# Reading a nanobody interface on an Asp23/Gls24 protein

The starting design is a nanobody modelled with all three CDRs and part of its framework against an Asp23/Gls24 family envelope stress response protein from Corynebacterium. All structures and binding effects here come from computation, not measurement.

Target: MSTPRPSGLPNLPSYESAQALAEKILGIDGVAELRGGRFGEVALLYPRHKVIGLRLDDAQGHQTLEVNVAAYYGYSLTDLAQSIVAAVTDSGLCDAASIDVVVSDVVKLTQL

Starting nanobody: EVQLVESGGGLVQPGGSLRLSCAASGRISGINVSAWYRQAPGKGRELVAGIIGRDKLVYADSVKGRFTISRDNAKNTLYLQMNSLRPEDTAVYYCVAHQPLPVDTEDFTYPVIAYWGQGTLVTVSS

Structure prediction before any mutation:
Amino acid sequence: MSTPRPSGLPNLPSYESAQALAEKILGIDGVAELRGGRFGEVALLYPRHKVIGLRLDDAQGHQTLEVNVAAYYGYSLTDLAQSIVAAVTDSGLCDAASIDVVVSDVVKLTQL
Amino acid sequence: EVQLVESGGGLVQPGGSLRLSCAASGRISGINVSAWYRQAPGKGRELVAGIIGRDKLVYADSVKGRFTISRDNAKNTLYLQMNSLRPEDTAVYYCVAHQPLPVDTEDFTYPVIAYWGQGTLVTVSS
Repeated sequence: MSTPRPSGLPNLPSYESAQALAEKILGIDGVAELRGGRFGEVALLYPRHKVIGLRLDDAQGHQTLEVNVAAYYGYSLTDLAQSIVAAVTDSGLCDAASIDVVVSDVVKLTQL
Repeated sequence: EVQLVESGGGLVQPGGSLRLSCAASGRISGINVSAWYRQAPGKGRELVAGIIGRDKLVYADSVKGRFTISRDNAKNTLYLQMNSLRPEDTAVYYCVAHQPLPVDTEDFTYPVIAYWGQGTLVTVSS
């Protein structure tokens, strides 16, 4: 990173690390999919690739990682968010205070 | 790829029972929904029963108390026990698995891949 980042916030992770995290999040009970936002703005961007549903946000020198998911109906969204935070912190990318979990949709099985 | 093969359909009298089986093979890691759908002649496909994640069960109102979905993870086999069958249960029954794509798909359309079996016919008639 060409500028120092705040303690506990990630640089842009390698594409392989971001892919592994996305797969881990998709494996959490209650996560239906990762979402890229209305215009595709929630993504980590690489020269030939992107990882949808993860975004680095930088405000006033503070970076956070957004994780944007659709959840299945009938799960506690608070518990789901905590599980996602745990998956991210276990990956070593950032600490829990730097993670913003967005549940942007709740879907029922019949909607597919 | 995931392959799903149903069995157990057939002709049965009203009030009878059948057990459907669905064997899954291939790249089954990452499947997060296993379900039965059915399609009666001239109608759309409808959910019958599903398992979300490890153990969250969903049933259509029309089959609650009569049908039981279950799964044997050691055999990668999904079951549907159908009791107290009625003529309106006549349909082709499909085994369905959802496998969300991890990332790096075309566009921002984020498909959950739904794999479907070929279906097994259940006919409930005197």

Numbering is sequential along each chain, not an antibody scheme. In CDR1, Asn32 hydrogen-bonds to the target's Val31 backbone, and Val33 rests on target Tyr72 and Leu109. CDR2 covers target Tyr72, Gly74 and Tyr75 and forms a salt bridge with target Asp29. Framework residues Tyr37 and Leu47 meet the target's C-terminal helix, while the long CDR3 stretches from target Leu112, past helical Leu26, to the strand around Lys50.

## Round 1: Ile52Met

Ile52 in CDR2 lies against target Tyr72 and Tyr75, its backbone hydrogen-bonded to the latter. With methionine, the design ranks far lower than the start. No reliable pose emerges, but a flexible chain may fit these rings less well than a compact, branched one.

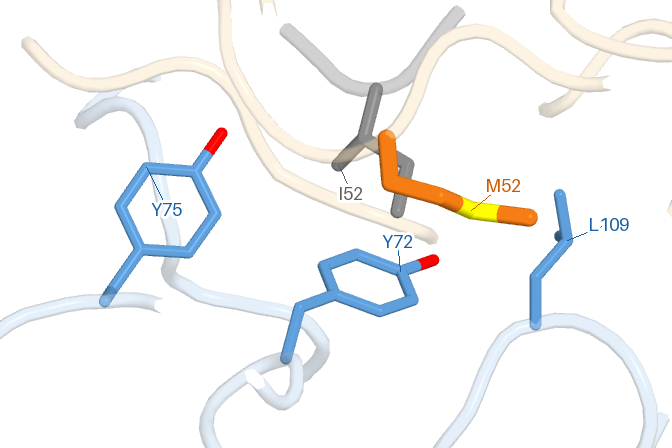
Ile52Met overlaid on the earlier pose, with the old side chain gray, the new one orange, and target Tyr72, Tyr75 and Leu109 blue. The close-ups each come from a single predicted structure, whose polar contacts are dashed; only those that persist from model to model count as bonds in the text.

## Round 2: Asp107Ile

Asp107 in CDR3 has no lasting contact with the target, and substituting isoleucine leaves the ranking about level. Ile107 only grazes target Lys50 and Ile52, while binder Phe108 loses its packing on that lysine. The start remains the running best.

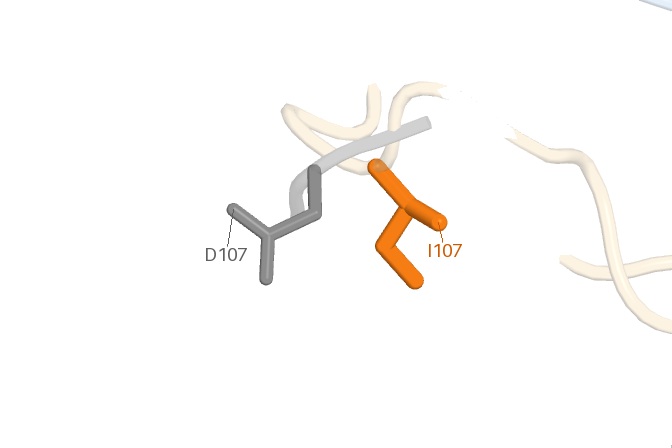
Asp107Ile, with no target residue near enough to draw.

## Round 3: Val33Ala

Val33 in CDR1 touches target Tyr72 and Leu109. Trimming it to alanine makes the modelled interaction much stronger, and this becomes the running best. Ala33 keeps only the tyrosine contact, but neighbouring binder Asn32 now packs against that same tyrosine and hydrogen-bonds to it. The smaller side chain probably lets the loop settle closer.

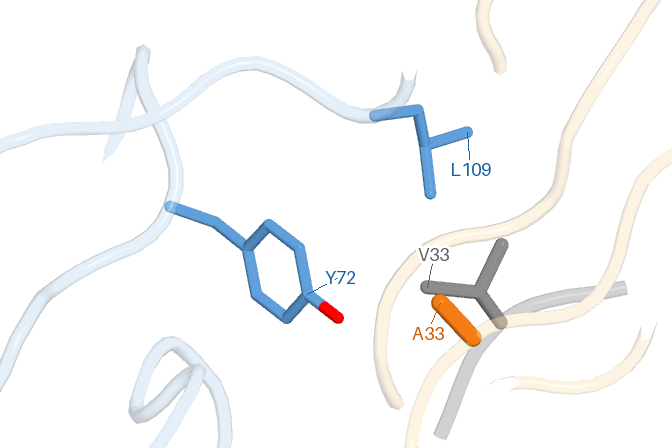
Val33Ala beside target Tyr72 and Leu109.

## Round 4: Pro102Gly/Val103Glu

In CDR3, Pro102 sits on the target helix at Ala22, Glu23 and Leu26, and Val103 brushes target Lys50. The double substitution scores about the same as the running best and is not kept. Neither new residue holds a steady contact, which suggests that this stretch's packing is dispensable.

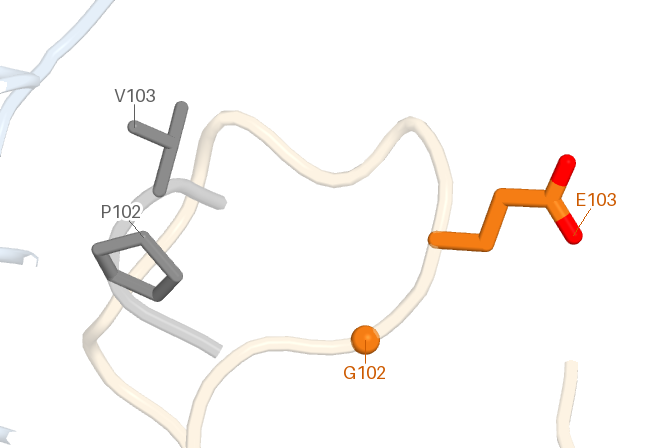
Pro102Gly/Val103Glu, with the old binder overlaid on the new pose and no target residue in drawing range.

## Round 5: Pro100Leu

Pro100 in CDR3 nestles against target Leu26 and Glu33. The leucine variant underperforms badly in silico and cannot be placed with confidence. Proline's ring may hold the loop in a shape that fits here, or leucine may simply be too large.

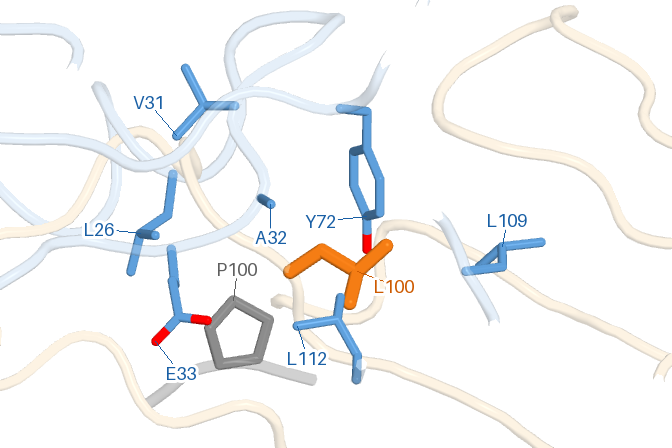
Pro100Leu overlaid on the earlier pose, among target residues including Leu26, Glu33 and Tyr72.

## Round 6: Leu101Ile

Leu101 in CDR3 makes glancing contact with target Leu26. Exchanging it for its isomer hardly moves the prediction, so leucine stays. Ile101 skims the same residue, and binder Phe108 comes off target Lys50 at no evident cost. Branching seems to matter little for so light a contact.

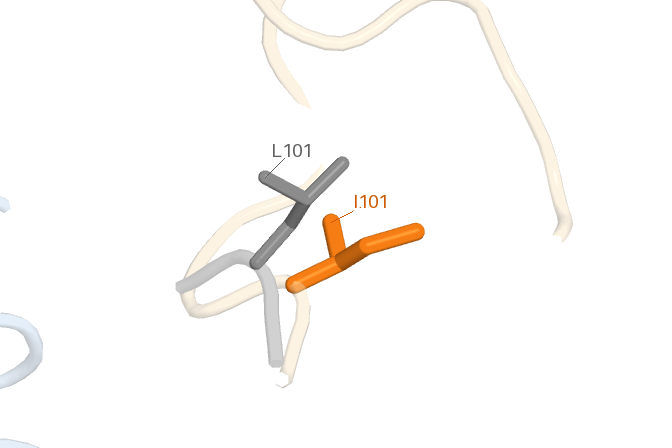
Leu101Ile, with no target residue close enough to show.

## Round 7: Gly50Leu

Gly50 in CDR2 only just reaches target Leu109. With leucine there, the design comes out far behind in the prediction, without a dependable pose. A hydrophobic partner for a target leucine is chemically reasonable, so the likely problem is lack of room.

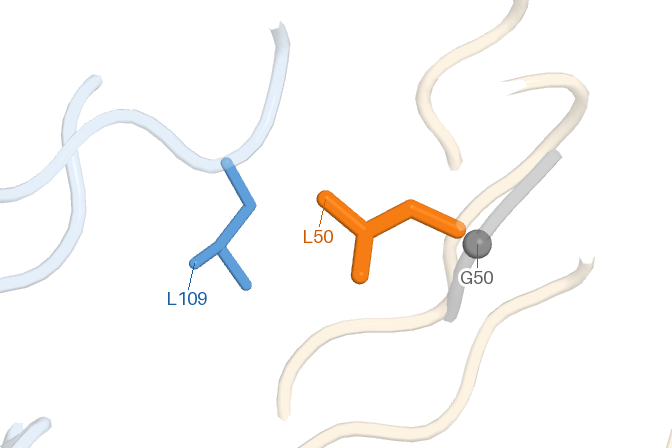
Gly50Leu next to target Leu109.

## Round 8: Gly50Lys/Pro102Ala

Binder Gly50 lies at the edge of target Leu109, and binder Pro102 covers target Ala22, Glu23 and Leu26. Together these substitutions score far below the running best.

The new lysine hydrogen-bonds to the target's Thr110 backbone and leans on its Leu112, while the alanine makes only faint contacts. Some packing appears elsewhere, but binder Asn32 and Ala33 lose theirs on target Tyr72, as does binder Leu47 on target Thr110. The lysine plausibly wedges the interface out of position, though this pair does not isolate its effect.

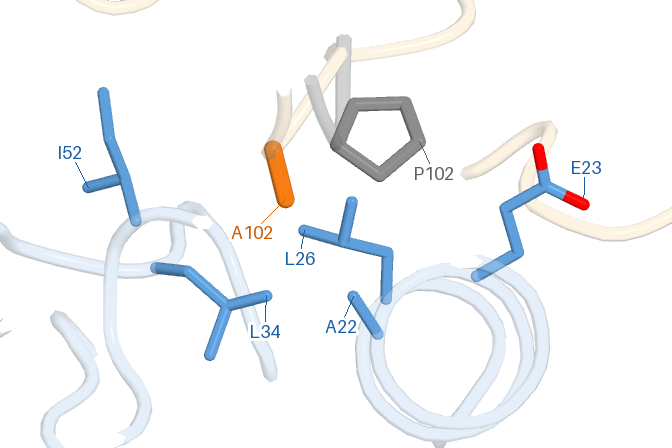
Pro102Ala with target Ala22, Glu23, Leu26, Leu34 and Ile52.

## Round 9: Ile52Phe

In the running best, binder Ile52 contacts target Tyr72, Tyr75 and Leu109, with a backbone hydrogen bond to Tyr75. The modelled interaction gets much weaker with phenylalanine, and the pose is uncertain. Taken with methionine, this suggests that the site selects for isoleucine's shape as well as its hydrophobicity.

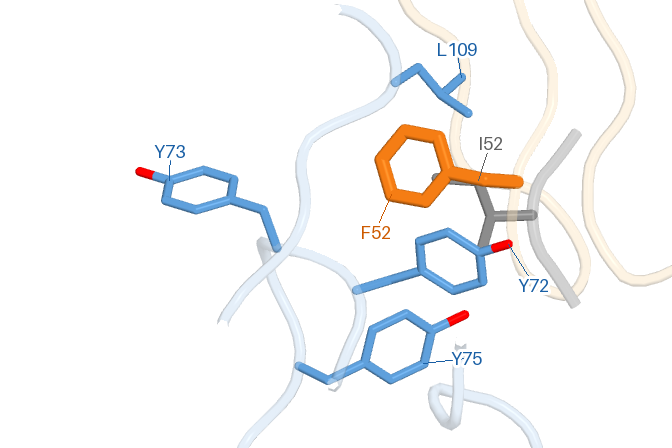
Ile52Phe among target Tyr72, Tyr73, Tyr75 and Leu109.

## Round 10: Ala114Asn

Ala114, near the end of CDR3, makes no consistent target contact. Asparagine ranks higher and is carried forward alongside Ala33. It reaches target Leu112, while binder Val58 gains packing on target Leu109 and binder His98 on target Glu33. The longer side chain may help seat the target's C-terminus.

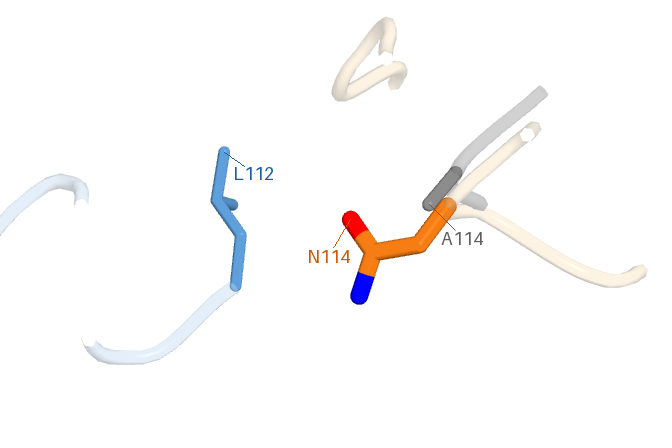
Ala114Asn beside target Leu112.

## Round 11: Phe108Tyr

Phe108 in CDR3 lies along target Arg48, His49 and Lys50. Adding a hydroxyl produces a near tie, leaving the running best unchanged. Tyr108 has no persistent contact, so the original ring's packing apparently contributes little.

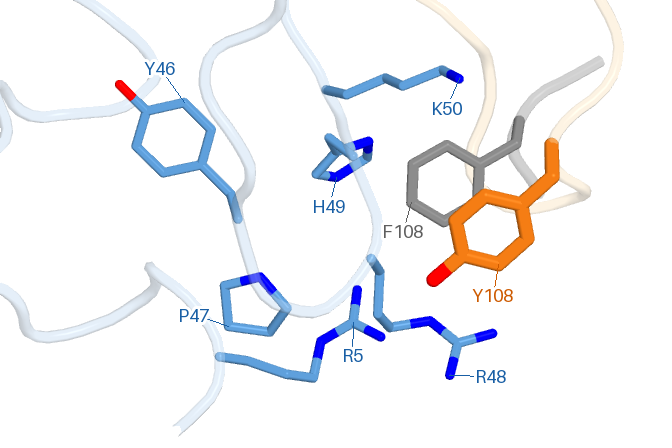
Phe108Tyr with target residues including Arg48, His49 and Lys50.

## Round 12: Gly50Glu

Binder Gly50, in marginal contact with target Leu109, now becomes an acid. The variant ranks far lower and yields no trustworthy pose. Hydrophobic, positive and negative replacements have all accompanied large losses, pointing to size or glycine's backbone freedom more than charge.

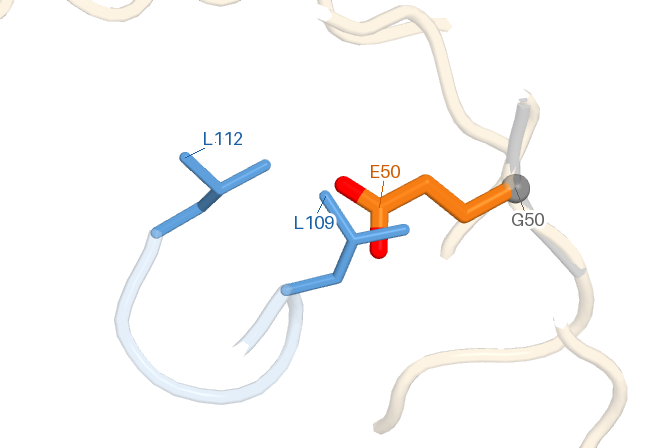
Gly50Glu overlaid on the earlier pose, near target Leu109 and Leu112.

## Round 13: Ser34Met/Asp104Val

Ser34 in CDR1 has no regular target partner, while Asp104 in CDR3 rests against target Lys50. The pair comes out ahead in the prediction, and both substitutions join the running best.

Val104 makes a backbone-to-backbone hydrogen bond with target Lys50 and packs against it and target Ile52. Valine favours extended backbones, which may suit pairing with this strand. Binder Tyr37 also gains a hydrogen bond to the target's Thr110 backbone. Met34 makes no steady contact but could act indirectly, so neither substitution can take sole credit.

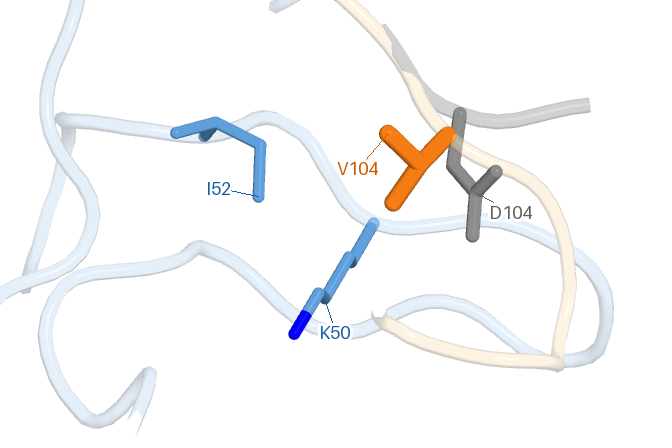
Asp104Val with target Lys50 and Ile52.

## Round 14: Phe108Arg

By now binder Phe108 has no stable hold on the target. Arginine performs about equally in silico and is not adopted. It too finds no partner, consistent with a peripheral position, although binder Pro100 picks up target Ala32.

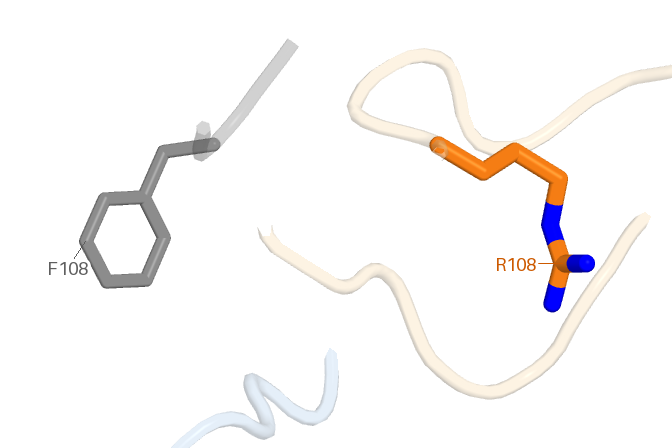
Phe108Arg, with the old binder overlaid on the new pose and no target residue near enough to draw.

## Round 15: Asn32Glu/Pro102Asn

Binder Asn32 hydrogen-bonds to the target backbone at Val31 and Ala32, and both bonds to and packs against target Tyr72. Binder Pro102 still rests on target Ala22, Glu23 and Leu26. Replacing both makes the modelled interaction far weaker, with no convincing pose. Since the proline was replaceable in round 4, suspicion falls on glutamate, which is longer than asparagine and lacks its amide donor, but it is not tested alone.

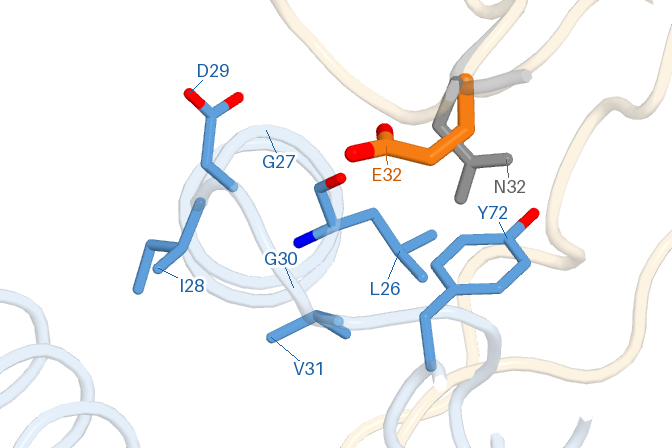
Asn32Glu overlaid on the earlier pose, near target residues including Asp29, Val31 and Tyr72.

## Round 16: Phe108Glu

Binder Phe108, still without a steady partner, gives way to a negative charge. The ranking is essentially unchanged, and phenylalanine stays. Glu108 hydrogen-bonds through its backbone to target Lys50, but side-chain identity seems unimportant here.

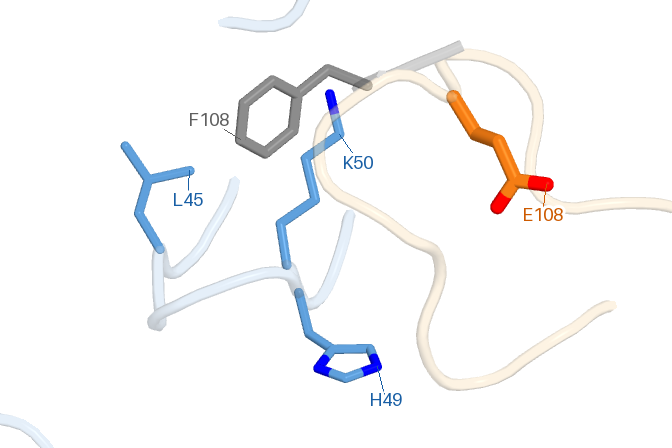
Phe108Glu with target Leu45, His49 and Lys50.

## Round 17: Val58Trp

Val58 in CDR2 presses against target Leu109. Tryptophan scores far below it. The indole barely reaches that leucine, and binder Tyr37 loses both its hydrogen bond to the target's Thr110 backbone and its packing on target Leu112. The extra bulk probably displaces the target's C-terminal segment.

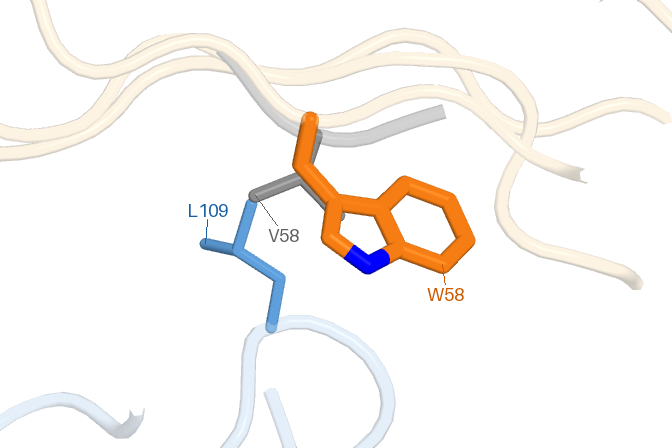
Val58Trp beside target Leu109.

## The final design and what the target wants

The overall best is the round 13 design, Val33Ala/Ser34Met/Asp104Val/Ala114Asn, which ranks far above the start and has a confidently predicted interface.

Final nanobody: EVQLVESGGGLVQPGGSLRLSCAASGRISGINAMAWYRQAPGKGRELVAGIIGRDKLVYADSVKGRFTISRDNAKNTLYLQMNSLRPEDTAVYYCVAHQPLPVVTEDFTYPVINYWGQGTLVTVSS

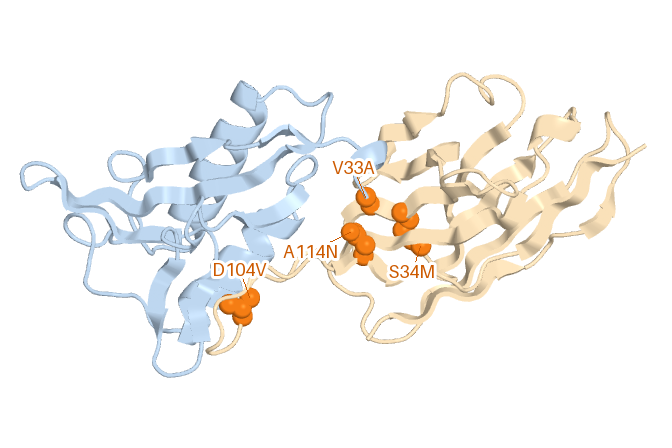
The final complex, with the target pale blue, the binder pale orange and side chains that differ from the start as orange spheres.

The predictions favour a close fit around target Tyr72, Tyr75 and Leu109 through Leu112. On the binder, that means a small alanine at 33, a branched isoleucine at 52, glycine at 50, a compact valine at 58 and probably a hydrogen-bonding amide at 32. Framework Tyr37 and Arg45 bond to the target's C-terminal backbone, with binder Leu47 packing alongside.

In CDR3, they favour proline at 100 against target Leu26 and Glu33, and asparagine at 114, although its contact with target Leu112 does not persist in the final model. Binder Val104 along the target strand is favoured in combination with Met34. Binder positions 101, 102, 103, 107 and 108 each tolerate some change without gain.

The main thing to avoid is a longer or bulkier side chain at binder position 50, 52, 58 or 100: every such variant tried is predicted to bind much more weakly.